The binder covers a largely nonpolar surface of the head-to-tail stopper from Acrocarpospora macrocephala, made up of a short helix near the N-terminus, the face of the neighbouring strands and a proline-rich loop near the C-terminus. The structures described here are computed, and every effect on binding comes from a calculation rather than an experiment.

Target sequence: MAGLPEIWLVHEVQVEPFAGAGAYGDTFGPAVTRAGFMEEKRRKIRDKNGAEVVSNSTFYTQLDHVADFPVGSRVAYAGRVSKVLTADRHDGAGLPLPSHLEVYLQ

Starting binder: QNKKLSKEEIEKEIEKIIKQLIESVEIMIELRKALKEVKKNGSPDPEEFKEIMKQFKTPFRISKKAMKIRIKKLKKLLKKLKKKQ

Modelled complex:
């Protein structure tokens, strides 16, 4: 199974990918729409630096979209904008599991 | 003729959702077969086996929640088809 079955991807987000810090604040690439599944569940996770942080939601989407969700990207969903804390790749290598991306949101 | 097409549109959407639910069940059956095979074979490393079992939980959880949402939409369409008022 190559990816998440499309029938499970019942939610959509707009994401502005983080493009770097500049002199006048963070910069972002163009917003794109991505289908997935939004799970509203608080989790303790570790960020890119190993610090423990709290994630308020997880967006499950296709692995192909990893470039849209670098740390610091802005994700708009249901009238809220959330920052990407981390995105974990699950490629399912050696197992018959759907490959996917787990995007942890602030 | 417009009312007939509107009813026909609702019926088409209902049929689409039913097909989606059946497809999801078929995928879940294949995942359960895969899980059973992984359990049968085991792993030489107990921690690796534990991690594999956790990875199987995610698709089952997402599927259940997504199918619940599809079923809720189906119920709304059936109510609309039965009687609008």
């Amino acid at each position: 199974m190559a990816g998440l079955p499309e029938i499970w991807l019942v939610h959509e987000v707009q994401v502005e990918p983080f493009a770097g810090a500049g002199a006048y604040g963070d910069t972002f690439g163009p917003a794109v729409t991505r289908a997935g599944f939004m799970e509203e569940k608080r989790r303790k996770i570790r960020d890119k630096n190993g610090a423990e942080v709290v994630s308020n939601s997880t967006f499950y989407t296709q692995l192909d979209h990893v470039a849209d969700f670098p740390v610091g990207s802005r994700v708009a969903y249901a009238g809220r904008v959330s920052k990407v804390l981390t995105a974990d790749r699950h490629d399912g290598a050696g197992l018959p599991l759907p490959s996917h991306l787990e995007v942890y949101l602030q | 003729q417009n009312k007939k097409l509107s009813k026909e549109e609702i019926e088409k959407e209902i049929e689409k959702i039913i097909k989606q639910l059946i497809e999801s069940v078929e995928i879940m059956i294949e995942l359960r077969k895969a899980l059973k095979e992984v359990k049968k074979n085991g792993s030489p490393d107990p921690e690796e086996f534990k991690e594999i079992m956790k990875q199987f939980k995610t698709p089952f959880r997402i599927s259940k929640k997504a199918m619940k949402i599809r079923i809720k939409k189906l119920k709304k369409l059936l109510k609309k088809l039965k009687k609008k008022q």

The binder's two helices meet around target Ile7 and Trp8. Its first helix also reaches target Met1, Pro5 and Pro96, while its second crosses target Phe37, Tyr60, Leu97 and Pro98 and forms salt bridges to Glu39. Each mutant is built on, and compared with, the template, meaning the best design so far. All mutations are in the binder.

For R61H with R70F, the takeaway is that predicted binding holds steady. Both sites are in the second helix. His61 replaces the arginine's salt bridge to target Glu39 with a hydrogen bond, giving up a bond to Tyr60 but also removing a positive charge from beside Arg43. Phe70 stays against target Val10 and loses the contact and backbone hydrogen bond with Ile7. These gains and losses may offset one another, and the template stays as it is.

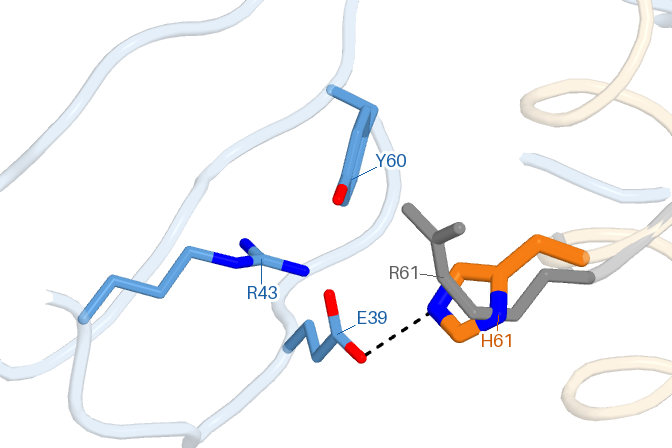
R61H near target Glu39, Arg43 and Tyr60, with the old side chain in gray, the new one in orange and target residues in blue. Here and below, any dashes link polar atoms that lie close in one sampled model; the discussion ignores those that don't recur across predictions.

Carrying R61G and I62A, the binder is predicted to bind far more weakly than the template. No reliable bound arrangement emerges, so only the old contacts offer clues. Binder Ile62 rests against target Trp8, Phe37 and Tyr60, and alanine would leave much of that aromatic patch uncovered. Glycine also strips away the Arg61 contacts and tends to destabilize helices.

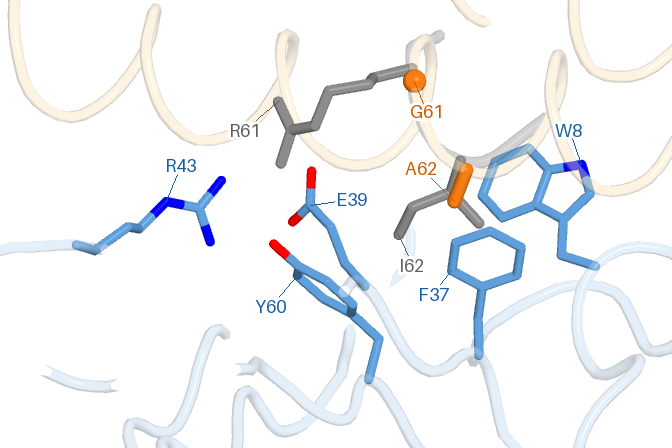
I62A and R61G with target Trp8, Phe37, Glu39, Arg43 and Tyr60.

The next mutant combines R61E and I62E. Modelled binding is greatly diminished, and the binder cannot be placed with confidence. Glu62 would press a charge against the target's aromatic rings, where losing its water is probably costly, and Glu61 would face the like charge of target Glu39. The pair does not show how much each matters.

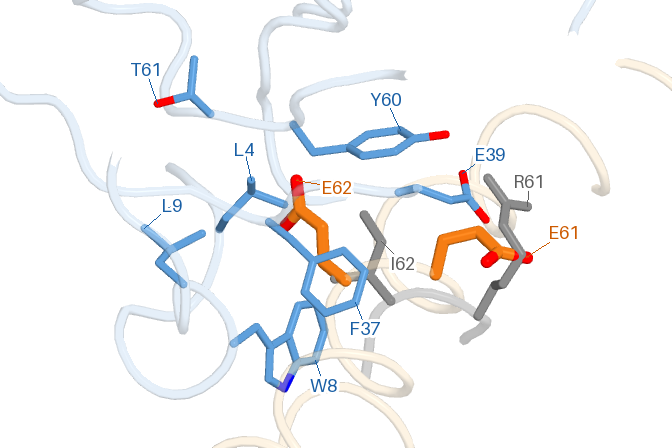
I62E and R61E laid onto the template's pose, with target Leu4, Trp8, Leu9, Phe37, Glu39, Tyr60 and Thr61.

With S24W and S63V, expected binding deteriorates sharply, again with no dependable model of the complex. In the template these two serines, one on each helix, hydrogen-bond to target Trp8. Neither replacement has a hydroxyl, and the extra bulk may crowd the space that the target's ring occupies.

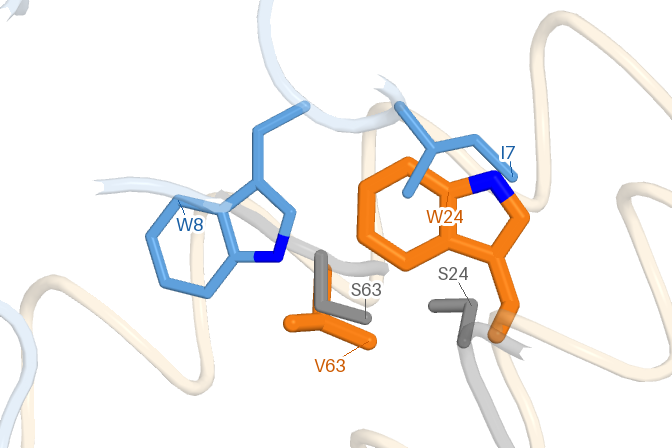
S24W and S63V beside target Ile7 and Trp8.

A binder bearing S24M and R61Y is impaired in predicted binding. Met24 lies against target Ile7 and Trp8 without the serine's hydrogen bond. Tyr61 touches target Glu39 but makes neither the salt bridge nor the bond to Tyr60, and binder Lys65 loses its own bridge to Glu39. The added nonpolar contact apparently does not make up for these losses.

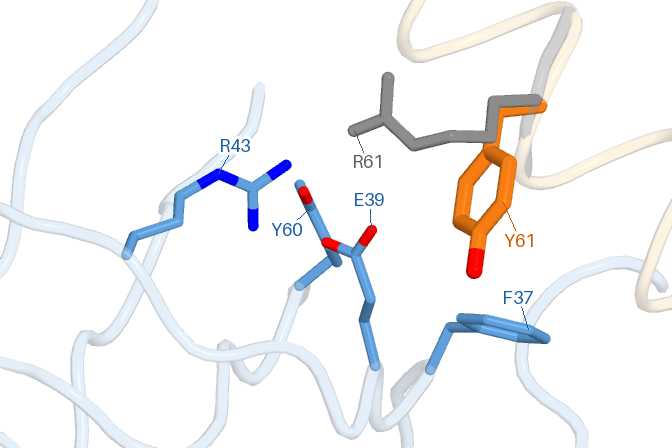
R61Y with target Phe37, Glu39, Arg43 and Tyr60.

E47Q and P59F are examined together. Computed binding is enhanced, and this mutant becomes the template. Binder Pro59, in the second helix, touched only target Trp8 and Pro98, whereas Phe59 also reaches Leu4, Leu97 and His100. Its ring seems to fill a mostly nonpolar pocket between the target's N-terminal segment and C-terminal loop, and removing a proline may also steady the helix. Binder Ser24 lets go of target Trp8 at no evident cost. Position 47 has no lasting target contact either way, so P59F is the likelier cause, although it is not tested alone.

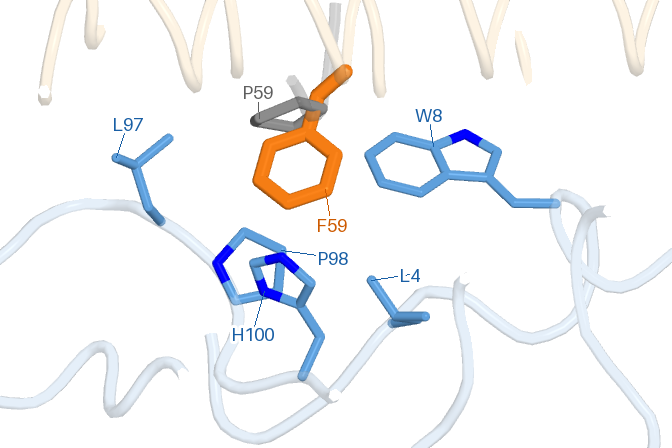
P59F among target Leu4, Trp8, Leu97, Pro98 and His100.

The result for F56W with F59Q is a steep fall in predicted binding. Trp56 sits on target Leu97, as the phenylalanine did. Gln59 keeps target Trp8 and Pro98 and forms hydrogen bonds to His100 and the Pro98 backbone, but no longer reaches Leu4 or Leu97. Polar bonds look like a poor substitute for nonpolar bulk in this pocket, though the tryptophan may share the responsibility.

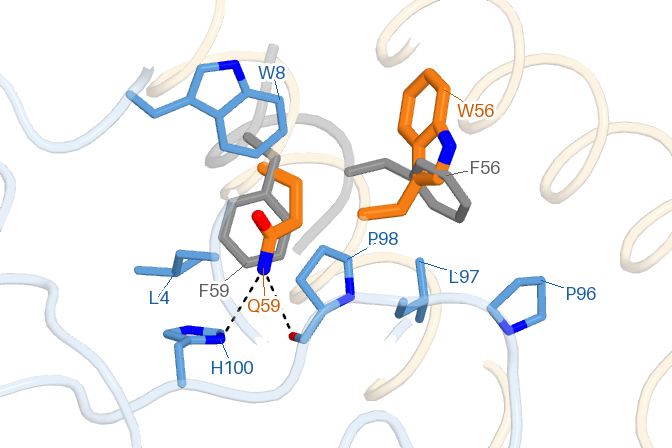
F59Q and F56W with target Leu4, Trp8, Pro96, Leu97, Pro98 and His100.

Carrying K65R and R70L, the binder is expected to bind less well than the template. Arg65 preserves the lysine's contact with target Phe37 and its salt bridge to Glu39. Leu70, however, makes no stable contact where the arginine lay along target Ile7 and bonded to its backbone. That loss is the more plausible explanation, and binder Ser63 also drops its hydrogen bond to target Trp8.

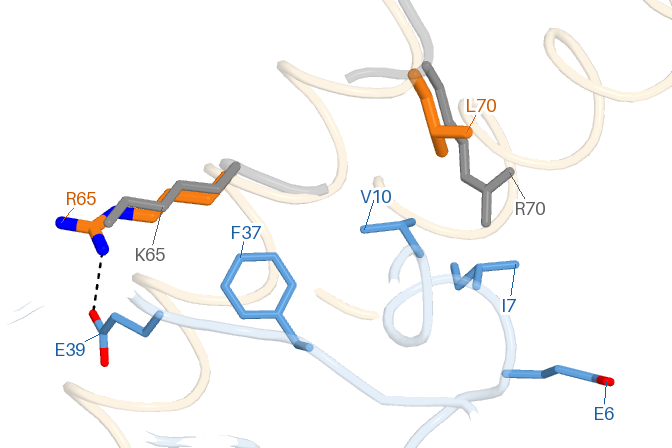
K65R and R70L with target Glu6, Ile7, Val10, Phe37 and Glu39.

Here the mutations are F59M and R61N. Modelled binding is essentially unaffected, and the template is retained. Met59 keeps target Leu4, Trp8, Pro98 and His100, missing only Leu97, which suggests that a long nonpolar chain can stand in for the ring. Asn61 only grazes target Glu39. The lost salt bridge may matter little because the arginine also sat close to the positive target residues Lys41 and Arg43.

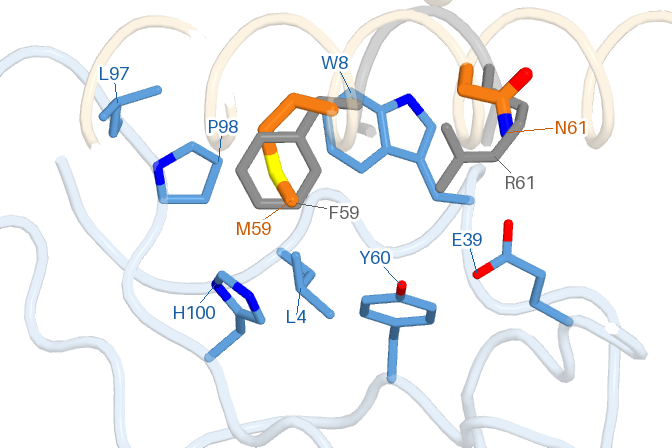
F59M and R61N with target Leu4, Trp8, Glu39, Tyr60, Leu97, Pro98 and His100.

For I62L with R70T, predicted binding deteriorates. Leu62 still covers target Phe37 and Tyr60 but loses Trp8, so the position of the side chain's branch may matter as well as its size. The short Thr70 just brushes target Val10 and no longer holds Ile7. Either change could account for the decline.

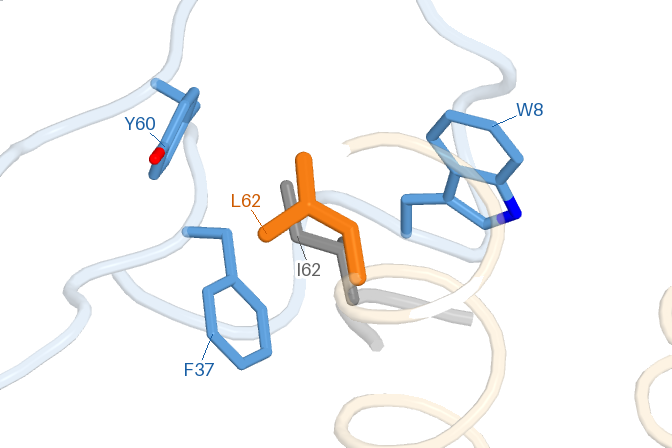
I62L against target Trp8, Phe37 and Tyr60.

With E23K and R61E in place, the binder is about level with the template in computed binding, and neither mutation is kept. Lys23, in the first helix, touches target Ile7 just as the glutamate did, presumably through its carbon chain. Glu61 has no persistent target contact, and binder Lys65 also loses its salt bridge to target Glu39. That bridging therefore seems dispensable, and I62E becomes the main suspect for the earlier collapse with R61E and I62E.

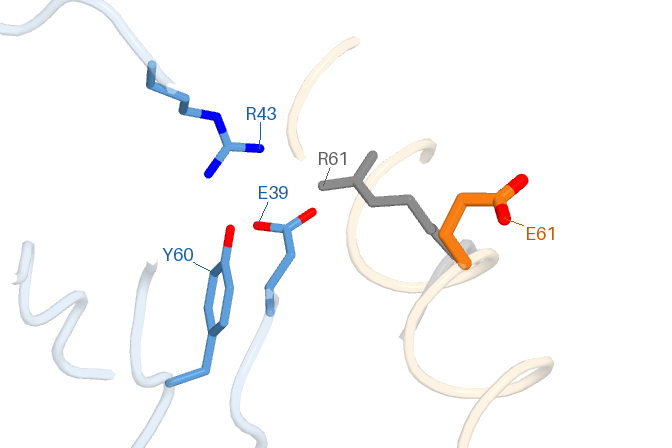
R61E near target Glu39, Arg43 and Tyr60.

L35M and K80E come next. Expected binding is unchanged, so the template stands. Neither position, in the first and second helix respectively, makes regular contact with the target before or after mutation. Binder Arg61 packs less closely on target Glu39, to no apparent effect.

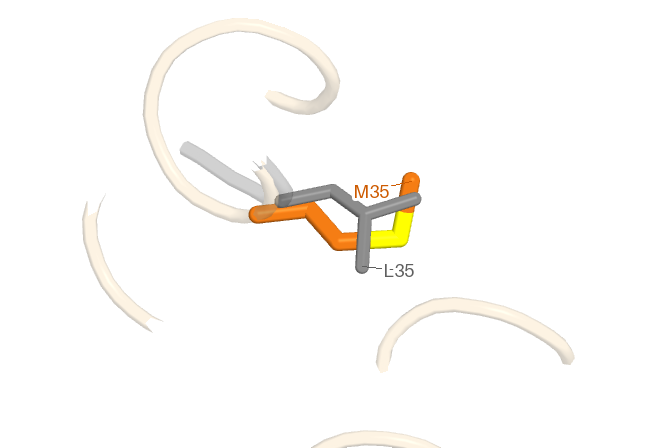
L35M, with no target residue close enough to be drawn.

The takeaway for I27V with A34K is that predicted binding improves, and both mutations enter the template. In the first helix, Val27 keeps the isoleucine's contacts with target Pro5, Ile7 and Trp8, and Lys34 touches target Pro96 as the alanine did. The only addition is binder Ile52 settling against target Leu97. The helices may seat a little differently, but the contacts do not really explain the gain or assign it to either mutation.

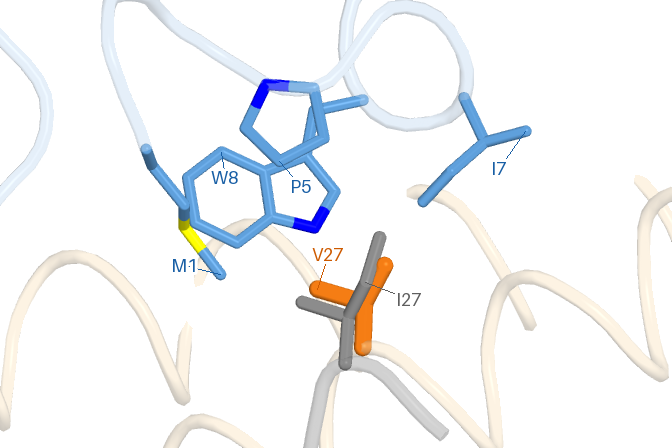
I27V with target Met1, Pro5, Ile7 and Trp8.

Carrying E48Q and R70N, the binder is weaker than the template in modelled binding. Position 48 stays clear of the target throughout. Asn70 only skims target Ile7 and Val10, and the hydrogen bond to the Ile7 backbone is gone. Asparagine can donate such a bond but is probably too short to deliver it here.

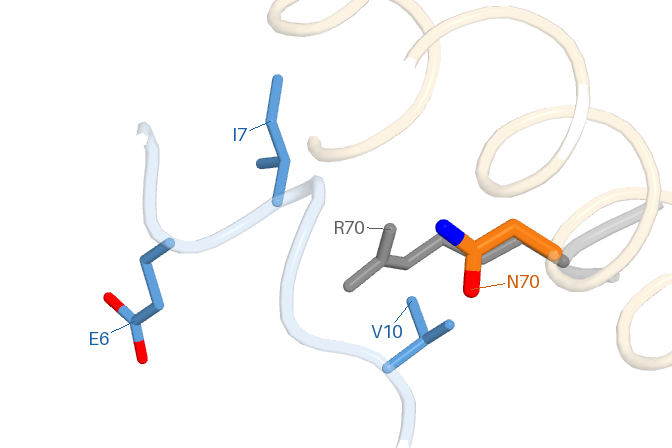
R70N beside target Glu6, Ile7 and Val10.

Here R70N is paired with S24G. Predicted binding is diminished. Binder position 24 makes only glancing contact with target Ile7 as either serine or glycine, and Asn70 again falls short of the backbone. Binder Glu23, Ile52 and Ala66 also slip off target Ile7, Leu97 and Val10 respectively. Two declines sharing R70N point toward that mutation, although glycine may loosen the first helix too.

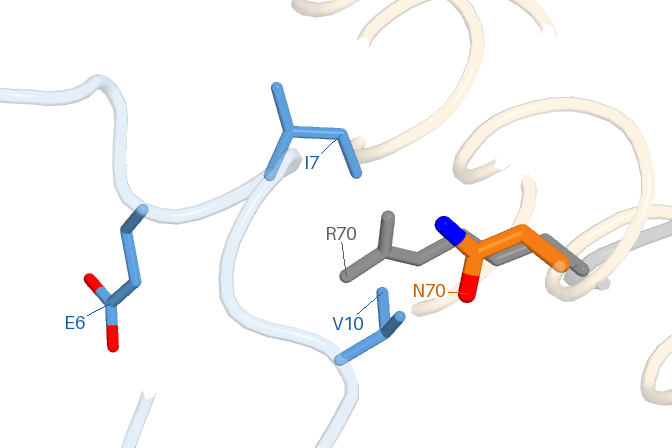
R70N with target Glu6, Ile7 and Val10.

For Q1S with I52T, computed binding holds steady and the template does not change. The binder's first residue makes no sustained contact in either form. In the second helix, Ile52 rested on target Leu97, while the smaller, more polar Thr52 only lightly meets Leu95 and Leu97. This peripheral contact appears to contribute little.

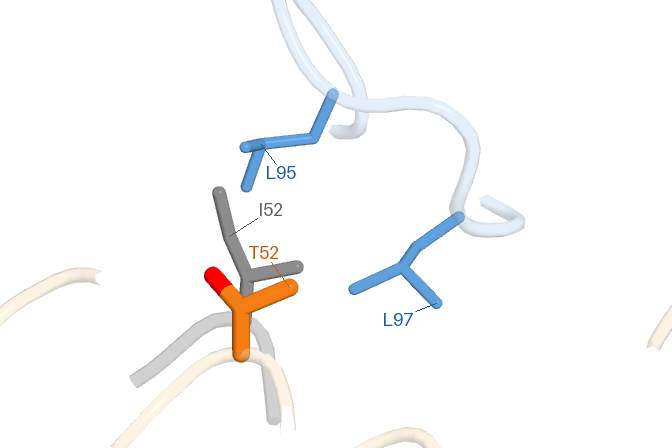
I52T near target Leu95 and Leu97.

Bearing V27L and I62L, the binder is expected to bind more weakly than the template. Leu27 touches the same target residues as valine, namely Pro5, Ile7 and Trp8. Leu62 once more keeps target Phe37 and Tyr60 while losing Trp8. Binder Ala66 also comes away from target Trp8 and Val10, and binder Leu31 from Met1. The repeated loss suggests that isoleucine's shape suits position 62 better, though the larger Leu27 could also be displacing its neighbours.

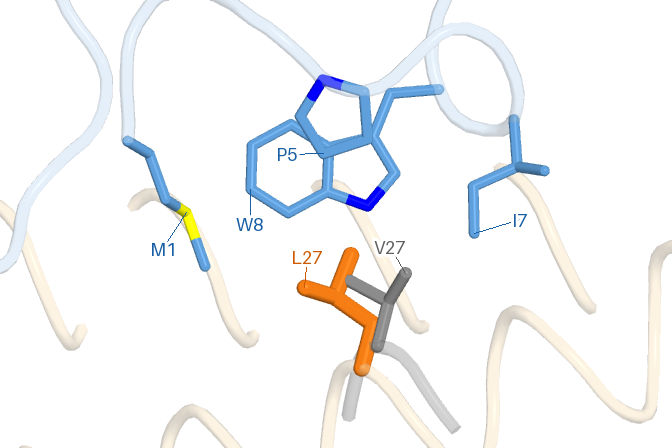
V27L with target Met1, Pro5, Ile7 and Trp8.

F56W is examined with F59S. Modelled binding is reduced. Trp56 spreads onto target Pro96 as well as Leu97, but Ser59 touches only Trp8, leaving Leu4, Leu97, Pro98 and His100 without the phenyl ring. An emptied pocket is the likely reason. Both polar replacements at position 59 come with F56W, however, so its part remains unresolved.

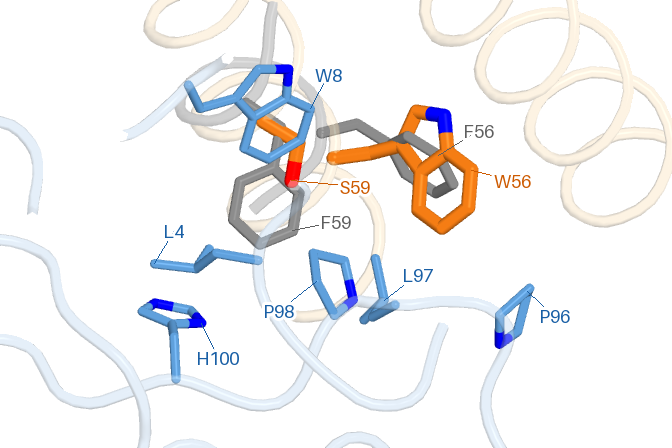
F59S and F56W with target Leu4, Trp8, Pro96, Leu97, Pro98 and His100.

With L31M and A66V, predicted binding stays about the same, and the template is kept. Met31 remains on target Trp8 but leaves Met1, while Val66 adds target Phe37 to the alanine's contacts with Trp8 and Val10. Binder Val27 loses target Ile7, and binder Ser63 loses its hydrogen bond to Trp8. These small shifts may simply balance out.

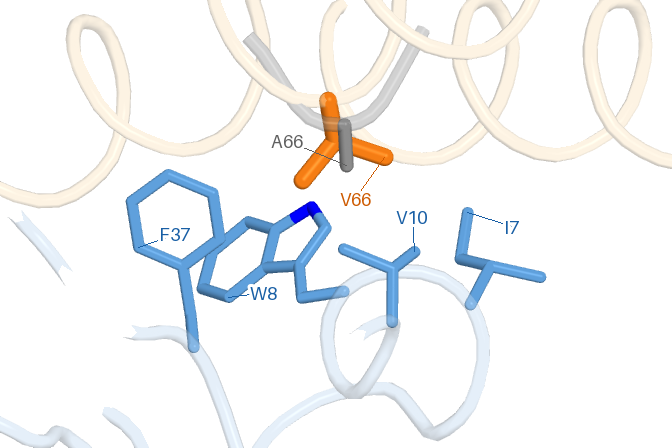
A66V with target Ile7, Trp8, Val10 and Phe37.

The best design overall carries I27V, A34K, E47Q and P59F. It has a confidently modelled interface and is predicted to bind better than the starting binder.

Final binder: QNKKLSKEEIEKEIEKIIKQLIESVEVMIELRKKLKEVKKNGSPDPQEFKEIMKQFKTFFRISKKAMKIRIKKLKKLLKKLKKKQ

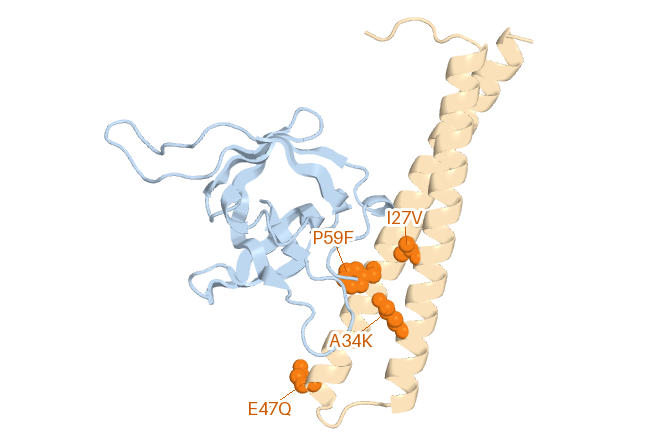
The whole final complex, with the target in pale blue, the binder in pale orange and side chains that differ from the start as orange spheres.

The predictions favor close nonpolar packing around target Trp8. Binder position 59 does best with a large hydrophobic side chain, phenylalanine or methionine, in the pocket lined by target Leu4, Trp8, Pro98 and His100. Position 62 favors isoleucine, which spans target Trp8, Phe37 and Tyr60. Position 70 favors arginine reaching the target's Ile7 backbone, and only the similarly large phenylalanine, paired with R61H, replaces it without a predicted loss. Binder Val27 and Lys34 are favored as a pair, for reasons that remain unclear.

The models are more permissive at binder positions 23, 31, 52, 61 and 66, and salt bridges to target Glu39 appear optional. They argue against polar residues at binder position 59, against alanine, glutamate or leucine at 62, against shorter side chains at 70, and against enlarging the serines at 24 and 63 together. Since every mutant changes two positions, each of these preferences is an inference from paired changes.